User: The target is a response regulator from Gammaproteobacteria, possibly just one domain of it.

Target sequence: VLGHHISMRSWPGQGSVFSITLDRAQPMPSSLTQTVAMVNEKGSELQHLRVLCVDNEPDILVGMRDLLERWGCEVKTASDIHGSLKALEGQWIPDVILSDYRLDNGRTGLEVLQQCRLRLGDCFAGVIISADRNPDILDGIQSSGFRFMAKPIKPLKLRALLNSLS

Starting nanobody: QVQLVESGGGLVQAGGSLRLSCAASGFTVSRNVMGWYRQAPGKQRELVAAINEDGDTFYADFVKGRFTISRGNAKNTVYLQMNSLSVEDTAVYYCATVIRRRGGLGSDRYWGQGTQVTVSS

The predicted pose of the binder on its target:
Amino acid sequence: VLGHHISMRSWPGQGSVFSITLDRAQPMPSSLTQTVAMVNEKGSELQHLRVLCVDNEPDILVGMRDLLERWGCEVKTASDIHGSLKALEGQWIPDVILSDYRLDNGRTGLEVLQQCRLRLGDCFAGVIISADRNPDILDGIQSSGFRFMAKPIKPLKLRALLNSLS
Amino acid sequence: QVQLVESGGGLVQAGGSLRLSCAASGFTVSRNVMGWYRQAPGKQRELVAAINEDGDTFYADFVKGRFTISRGNAKNTVYLQMNSLSVEDTAVYYCATVIRRRGGLGSDRYWGQGTQVTVSS
């Protein structure tokens, strides 16, 4: 009964969500540490979920990897469309691809996801992450069959999204 | 059981052509993405061409219009027509697909055994 709401308030100082790591040289209270550990144990549904993260900002990729790996995900990262497609050339198949919408040189995460779909078919879920609220952009994402998540990224919302996809 | 069996490889002179076939069983090629990959000795396996369930195709940049992927849905088979072959095309060619697991999470990649293509100058 009480377990579902415990994790909703585990992120103090959540006004700056582009850093997914809460490590700001502040020790976590022991009750929060226990809550995070319990959520991690109960959240074993994300164990072994394969996630490809695409973002042109290295600090974002580091934070996303750290968070997702704490949840048990296998994570690869890429900074552009070329790196994304190179990640698909091996045996490793992502279950989910999370891409920032605006990448370098006018390229978009929508382009990345469309190219991934040509290689993987329907075997992955694509999510665009953006601060942009332009309705034409959102309509393009939805009409392509991909999900959207607004920045700033909130860890509990990301976790809920990943659970709904797996 | 999912099985992919490649055939049609062999020795060919530069400038020649080969047609590779990949006979599939245990799943329907028209409902899954199908790809041809190749691996030269000492190199990583690389995508050559793919075709998705809608019939959209892709080709790696090195193909440069020389190869065509297609499928024969009645025969549950995927083909790679390779024209204007050069020595750099020498490799083992593999057919592969990605299929969603039943009742579980994730997808599995399946590979054929490969067929050797050797292009002599």

All structures and binding effects discussed here are computed predictions, not measurements. What does the first trial, V98K in the nanobody's CDR3, do?

Expert: V98K is a large predicted loss. V98 rests against target I93 and C123, and with lysine there the nanobody has no reliable placement on the target. A long, charged side chain probably fits poorly on this nonpolar patch. The starting design remains the incumbent, the best so far and the base for the next mutation.

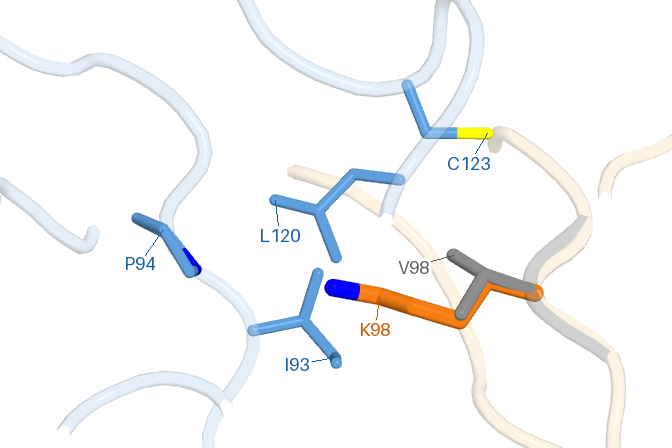
V98K is overlaid on the earlier pose, with the old side chain gray, the new one orange, and target I93, P94, L120 and C123 blue. Only one of the repeated predictions is pictured each time, with dashes for its possible hydrogen bonds; the text counts only contacts that most of the models share.

User: What about R109Y, also in CDR3?

Expert: It is predicted to be very harmful. R109 lies against target I93, whereas the tyrosine variant has no dependable pose. A rigid ring may be a poor substitute for arginine's flexible chain and charged tip.

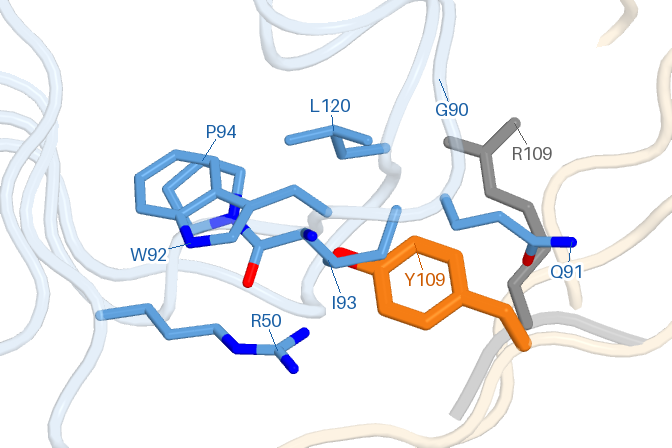
R109Y is overlaid on the earlier pose near target G90, Q91, W92 and I93.

User: And S107V, in the same loop?

Expert: This is a large predicted loss too. S107 touches target C123 and hydrogen-bonds to its backbone. With valine, the binding arrangement becomes uncertain. Valine removes the hydroxyl and adds branched bulk, and this trial alone cannot say which matters.

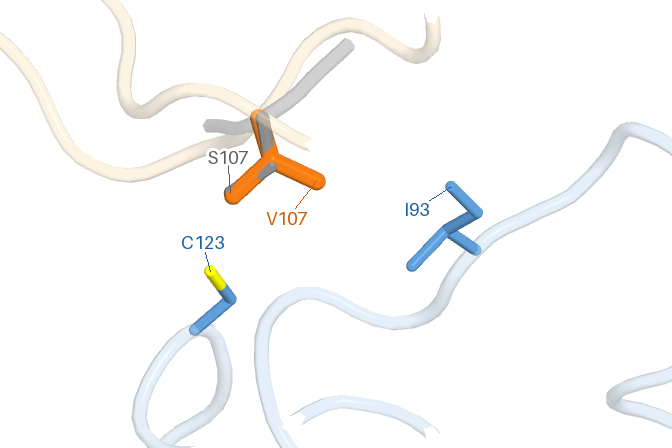
S107V is shown with target I93 and C123.

User: How does the CDR3 pair R100K/S107A fare?

Expert: R100K/S107A is a predicted gain and becomes the incumbent. Both positions still touch target C123, though 100 gives up its hydrogen bond to the backbone of target D122, and 107 its bond to that of C123. Elsewhere, binder R101 gains a salt bridge with target D95, and binder L105 settles against target D95 and L165. Binder V33 loses target G121, and binder F58 loses target L118.

The smaller side chains may let the loop seat better, but neither mutation can be credited alone. The hydroxyl at 107 looks dispensable, which suggests that valine's problem is bulk.

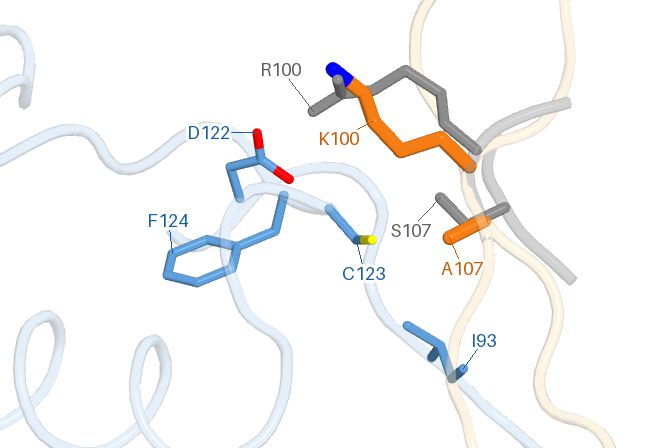
R100K/S107A is shown with target I93, D122, C123 and F124.

User: What happens with L105Y/A107K in CDR3?

Expert: The pair is predicted to be very harmful. In the incumbent, L105 meets target D95 and L165, and A107 meets target C123, but the variant cannot be placed with confidence. Crowding by lysine would agree with the valine result, although the tyrosine may also contribute.

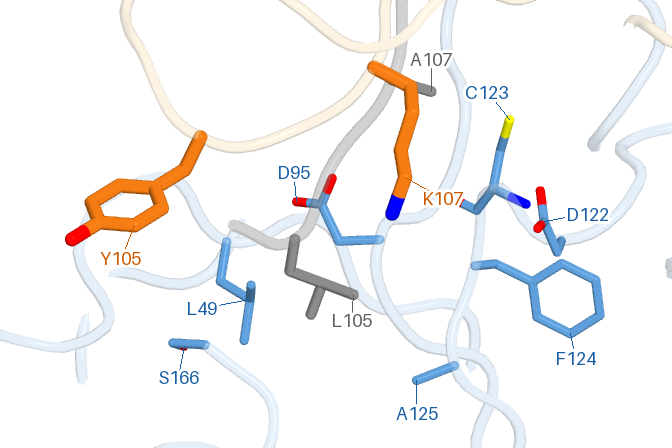
L105Y/A107K is overlaid on the earlier pose near target L49, D95, C123 and S166.

User: What of V33A/F58Y, in CDR1 and CDR2 respectively?

Expert: It is predicted to be harmless but no better, so the incumbent stays. Position 33 trades contact with target R119 for L120. Y58 keeps phenylalanine's contact with target R119, adds a hydrogen bond to it and reaches L118. Binder N52 and E53 hydrogen-bond to the target backbone at R117 and D122 respectively, and E53 touches target G121. These additions bring no clear net benefit.

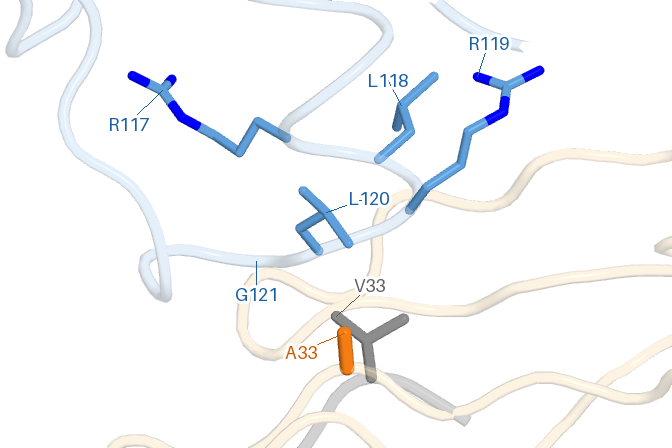
V33A is shown with target R117, L118, R119, L120 and G121.

User: Back in CDR3, what does D108A/R109K do?

Expert: It gives a large predicted loss, with no trustworthy pose. D108 has no consistent target contact. R109, in this incumbent, lies on target I93, hydrogen-bonds to the backbone of target L88 and G90, and bonds through its own backbone to target Q91. Lysine keeps the charge but probably cannot reproduce the hydrogen bonding of arginine's broad guanidinium group. Removing D108 might also disturb the loop's shape.

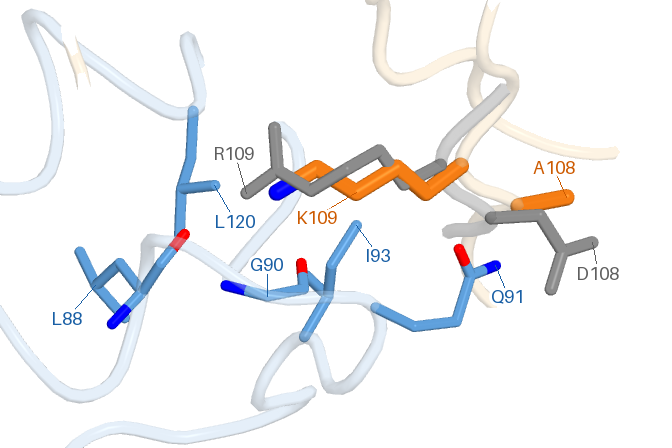
D108A/R109K is overlaid on the earlier pose near target L88, G90, Q91 and I93.

User: And V33A by itself?

Expert: The predicted effect is about neutral, and the mutation is not kept. Position 33 again moves from target R119 to L120, and binder N52 and E53 make the same new contacts with target R117, G121 and D122. Those changes therefore do not need F58Y, and either small nonpolar residue seems acceptable at 33.

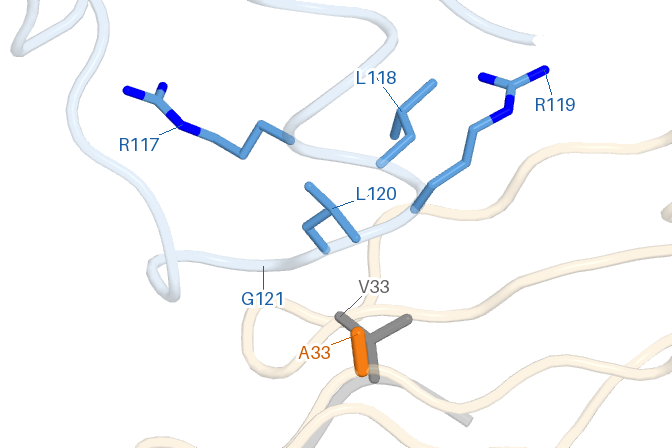
V33A appears beside the target stretch from R117 to G121.

User: What does F58D in CDR2 bring?

Expert: F58D is predicted to be helpful, and it joins R100K/S107A in the incumbent. Phenylalanine simply leans on target R119, whereas aspartate forms a salt bridge with it and touches target L118. Binder K100 also picks up a hydrogen bond to the backbone of target D122. A complementary charge appears to suit the target's arginine better than either aromatic ring does.

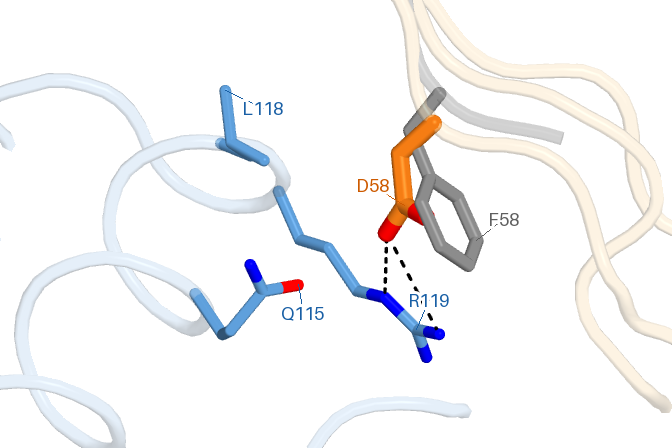
F58D is shown with target Q115, L118 and R119.

User: How about A107W in CDR3?

Expert: A large predicted loss follows. Alanine sits against target C123, and replacing it with tryptophan leaves no convincing bound arrangement. Together with S107V, this suggests there is room here only for a very small side chain.

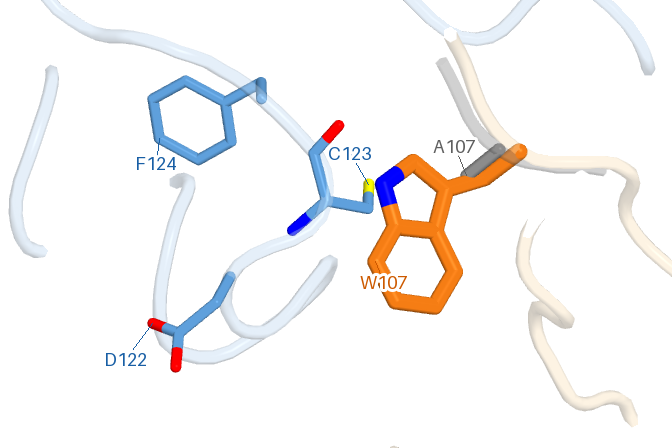
A107W is shown with target D122, C123 and F124.

User: What is the effect of R101M/G106D, in the same loop?

Expert: It is predicted to be harmful. R101's salt bridge with target D95 disappears, and methionine finds no lasting contact. G106 only grazes target D95 and C123, while D106 forms a salt bridge with target R50 but brings its negative charge near D95. The lost pairing and the added repulsion plausibly outweigh the new bridge.

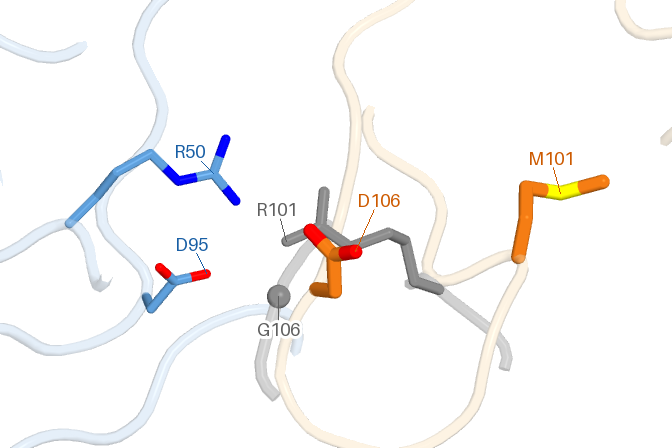
R101M/G106D is shown with target R50 and D95.

User: And D58F/R109Y, which combines a CDR2 reversion with a CDR3 mutation?

Expert: That combination is a large predicted loss. D58's salt bridge with target R119 and contact with L118 go, and the restored phenylalanine makes no stable contact. Y109 rests on target Q91 and I93 but lacks arginine's hydrogen bonds. The nanobody also shifts, and its framework residue Y37 leaves target E89. Earlier single mutations favor D58 and R109, so both changes probably contribute.

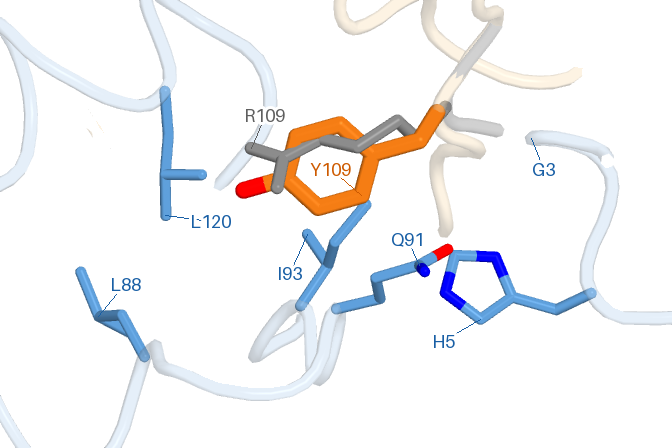
R109Y is shown near target L88, Q91, I93 and L120, with the old binder overlaid on the new pose.

User: What comes of R101L/G106A in CDR3?

Expert: It is predicted to be very harmful. Leucine loses R101's salt bridge with target D95 and makes no regular contact in its place, while A106 merely brushes D95. Both trials that remove R101 do worse, which points to a role for its charge. Both also replace G106, however, so glycine's flexibility could matter as well.

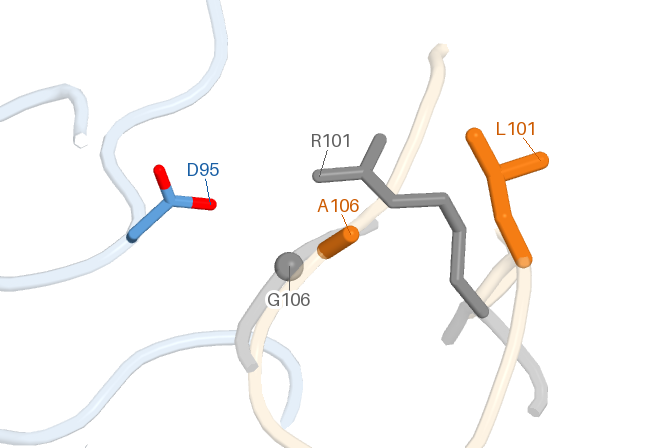
R101L/G106A is shown with target D95.

User: How does A107S/R109L, further along the loop, compare?

Expert: The result is a large predicted loss. A107 touches target C123 and R109 engages target L88, G90, Q91 and I93, but the variant has no well-defined pose. Serine is accommodated at 107 in the starting design, so the likelier cause is leucine, whose side chain cannot form hydrogen bonds. The trial does not isolate it, though.

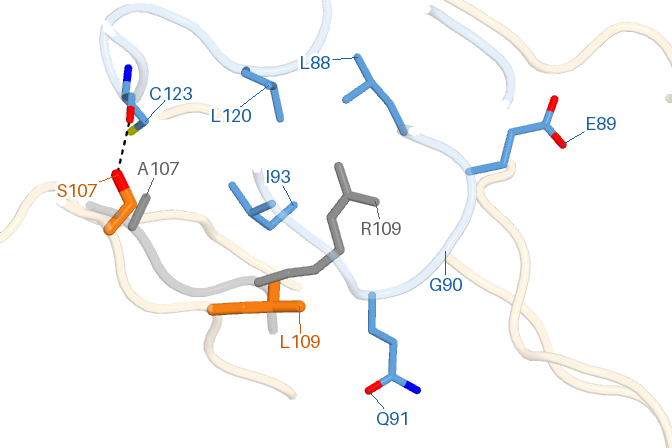
A107S/R109L is shown with target L88, G90, Q91, I93 and C123.

User: What about I99W/A107L, again in CDR3?

Expert: These mutations are predicted to be very harmful together. I99 has no persistent target contact, A107 sits on target C123, and enlarging both leaves the nanobody's placement unresolved. Leucine fits the pattern of too much bulk at 107, while tryptophan's share is unknown.

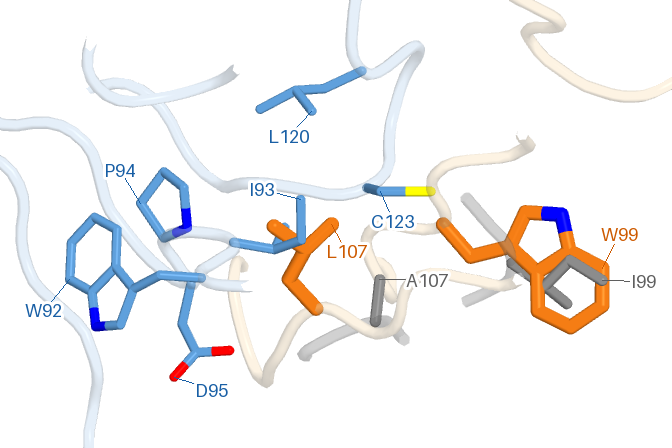
I99W/A107L is overlaid on the earlier pose near target W92, I93, D95 and C123.

User: What does D58E/L105D do, across CDR2 and CDR3?

Expert: It produces a predicted loss. E58 keeps the salt bridge with target R119 and now lies against that residue instead of L118. D105 gives up leucine's contacts with target D95 and L165. Swapping a nonpolar side chain for an acid near the acidic D95 seems the likelier cause, although glutamate's extra length may count too.

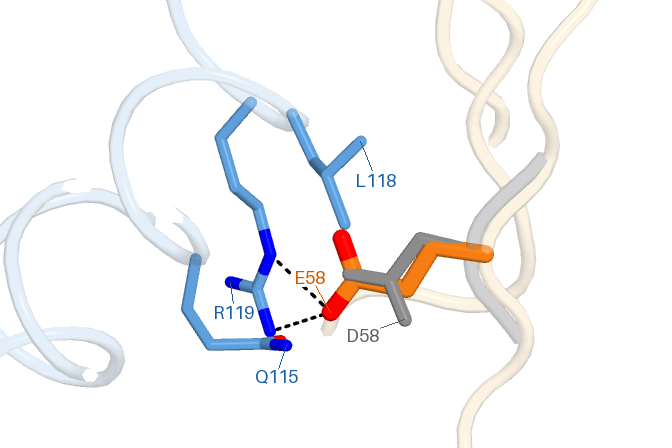
D58E is shown near target Q115, L118 and R119, with the old binder overlaid on the new pose.

User: And K100Y in CDR3?

Expert: K100Y is a large predicted loss. Tyrosine keeps lysine's contact with target C123 and hydrogen bond to the D122 backbone, while also resting on D122 and bonding to the C123 backbone. Binder G106 gains a backbone-to-backbone hydrogen bond with target C123 as well. The contacts do not explain this outcome, and a richer-looking interface need not mean better predicted binding.

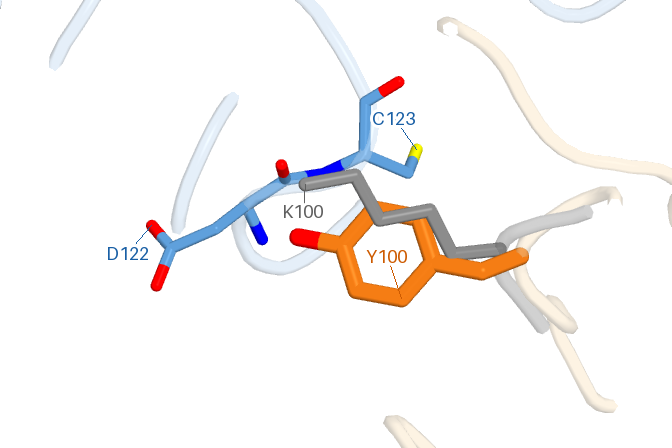
K100Y is shown with target D122 and C123.

User: Which design is best overall?

Expert: It is the incumbent carrying F58D/R100K/S107A, a large predicted gain over the start, with a confidently modelled interface.

Final nanobody: QVQLVESGGGLVQAGGSLRLSCAASGFTVSRNVMGWYRQAPGKQRELVAAINEDGDTDYADFVKGRFTISRGNAKNTVYLQMNSLSVEDTAVYYCATVIKRRGGLGADRYWGQGTQVTVSS

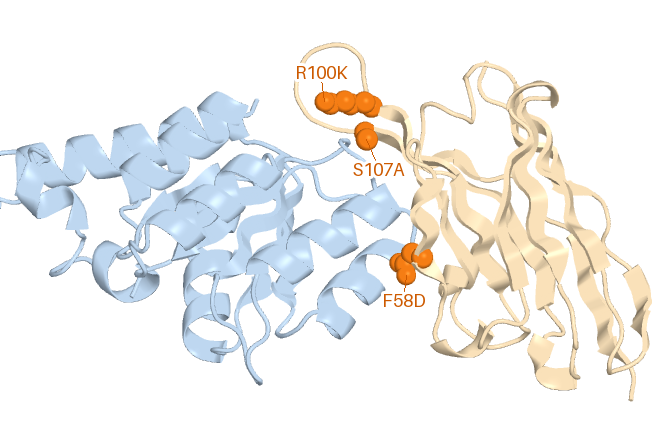
The whole final complex is shown with the target pale blue, the binder pale orange, and the side chains of F58D/R100K/S107A as orange spheres.

User: What does this target want from a binder?

Expert: The predictions favor a CDR3 that fits closely over target I93 and C123, with nonpolar V98, tiny A107, and K100 reaching the backbone of target D122. They favor arginine at 109 for hydrogen bonds to the target backbone at L88 and G90. Positive R101 opposite target D95 and nonpolar L105 against target L165 also look useful, though that evidence comes from paired mutations.

Outside CDR3, they favor aspartate at 58 to pair with target R119, which binder V33 and L47 also touch. Position 33 accepts valine or alanine. Binder framework residues Y37 and W111 meet target E89 to Q91, but their importance is untested.

The predictions disfavor bulk at 107, lysine at 98, tyrosine at 100, every tested variant lacking R109, and the tested replacements of R101 and G106 together. More tentatively, they argue against placing acidic side chains near target D95.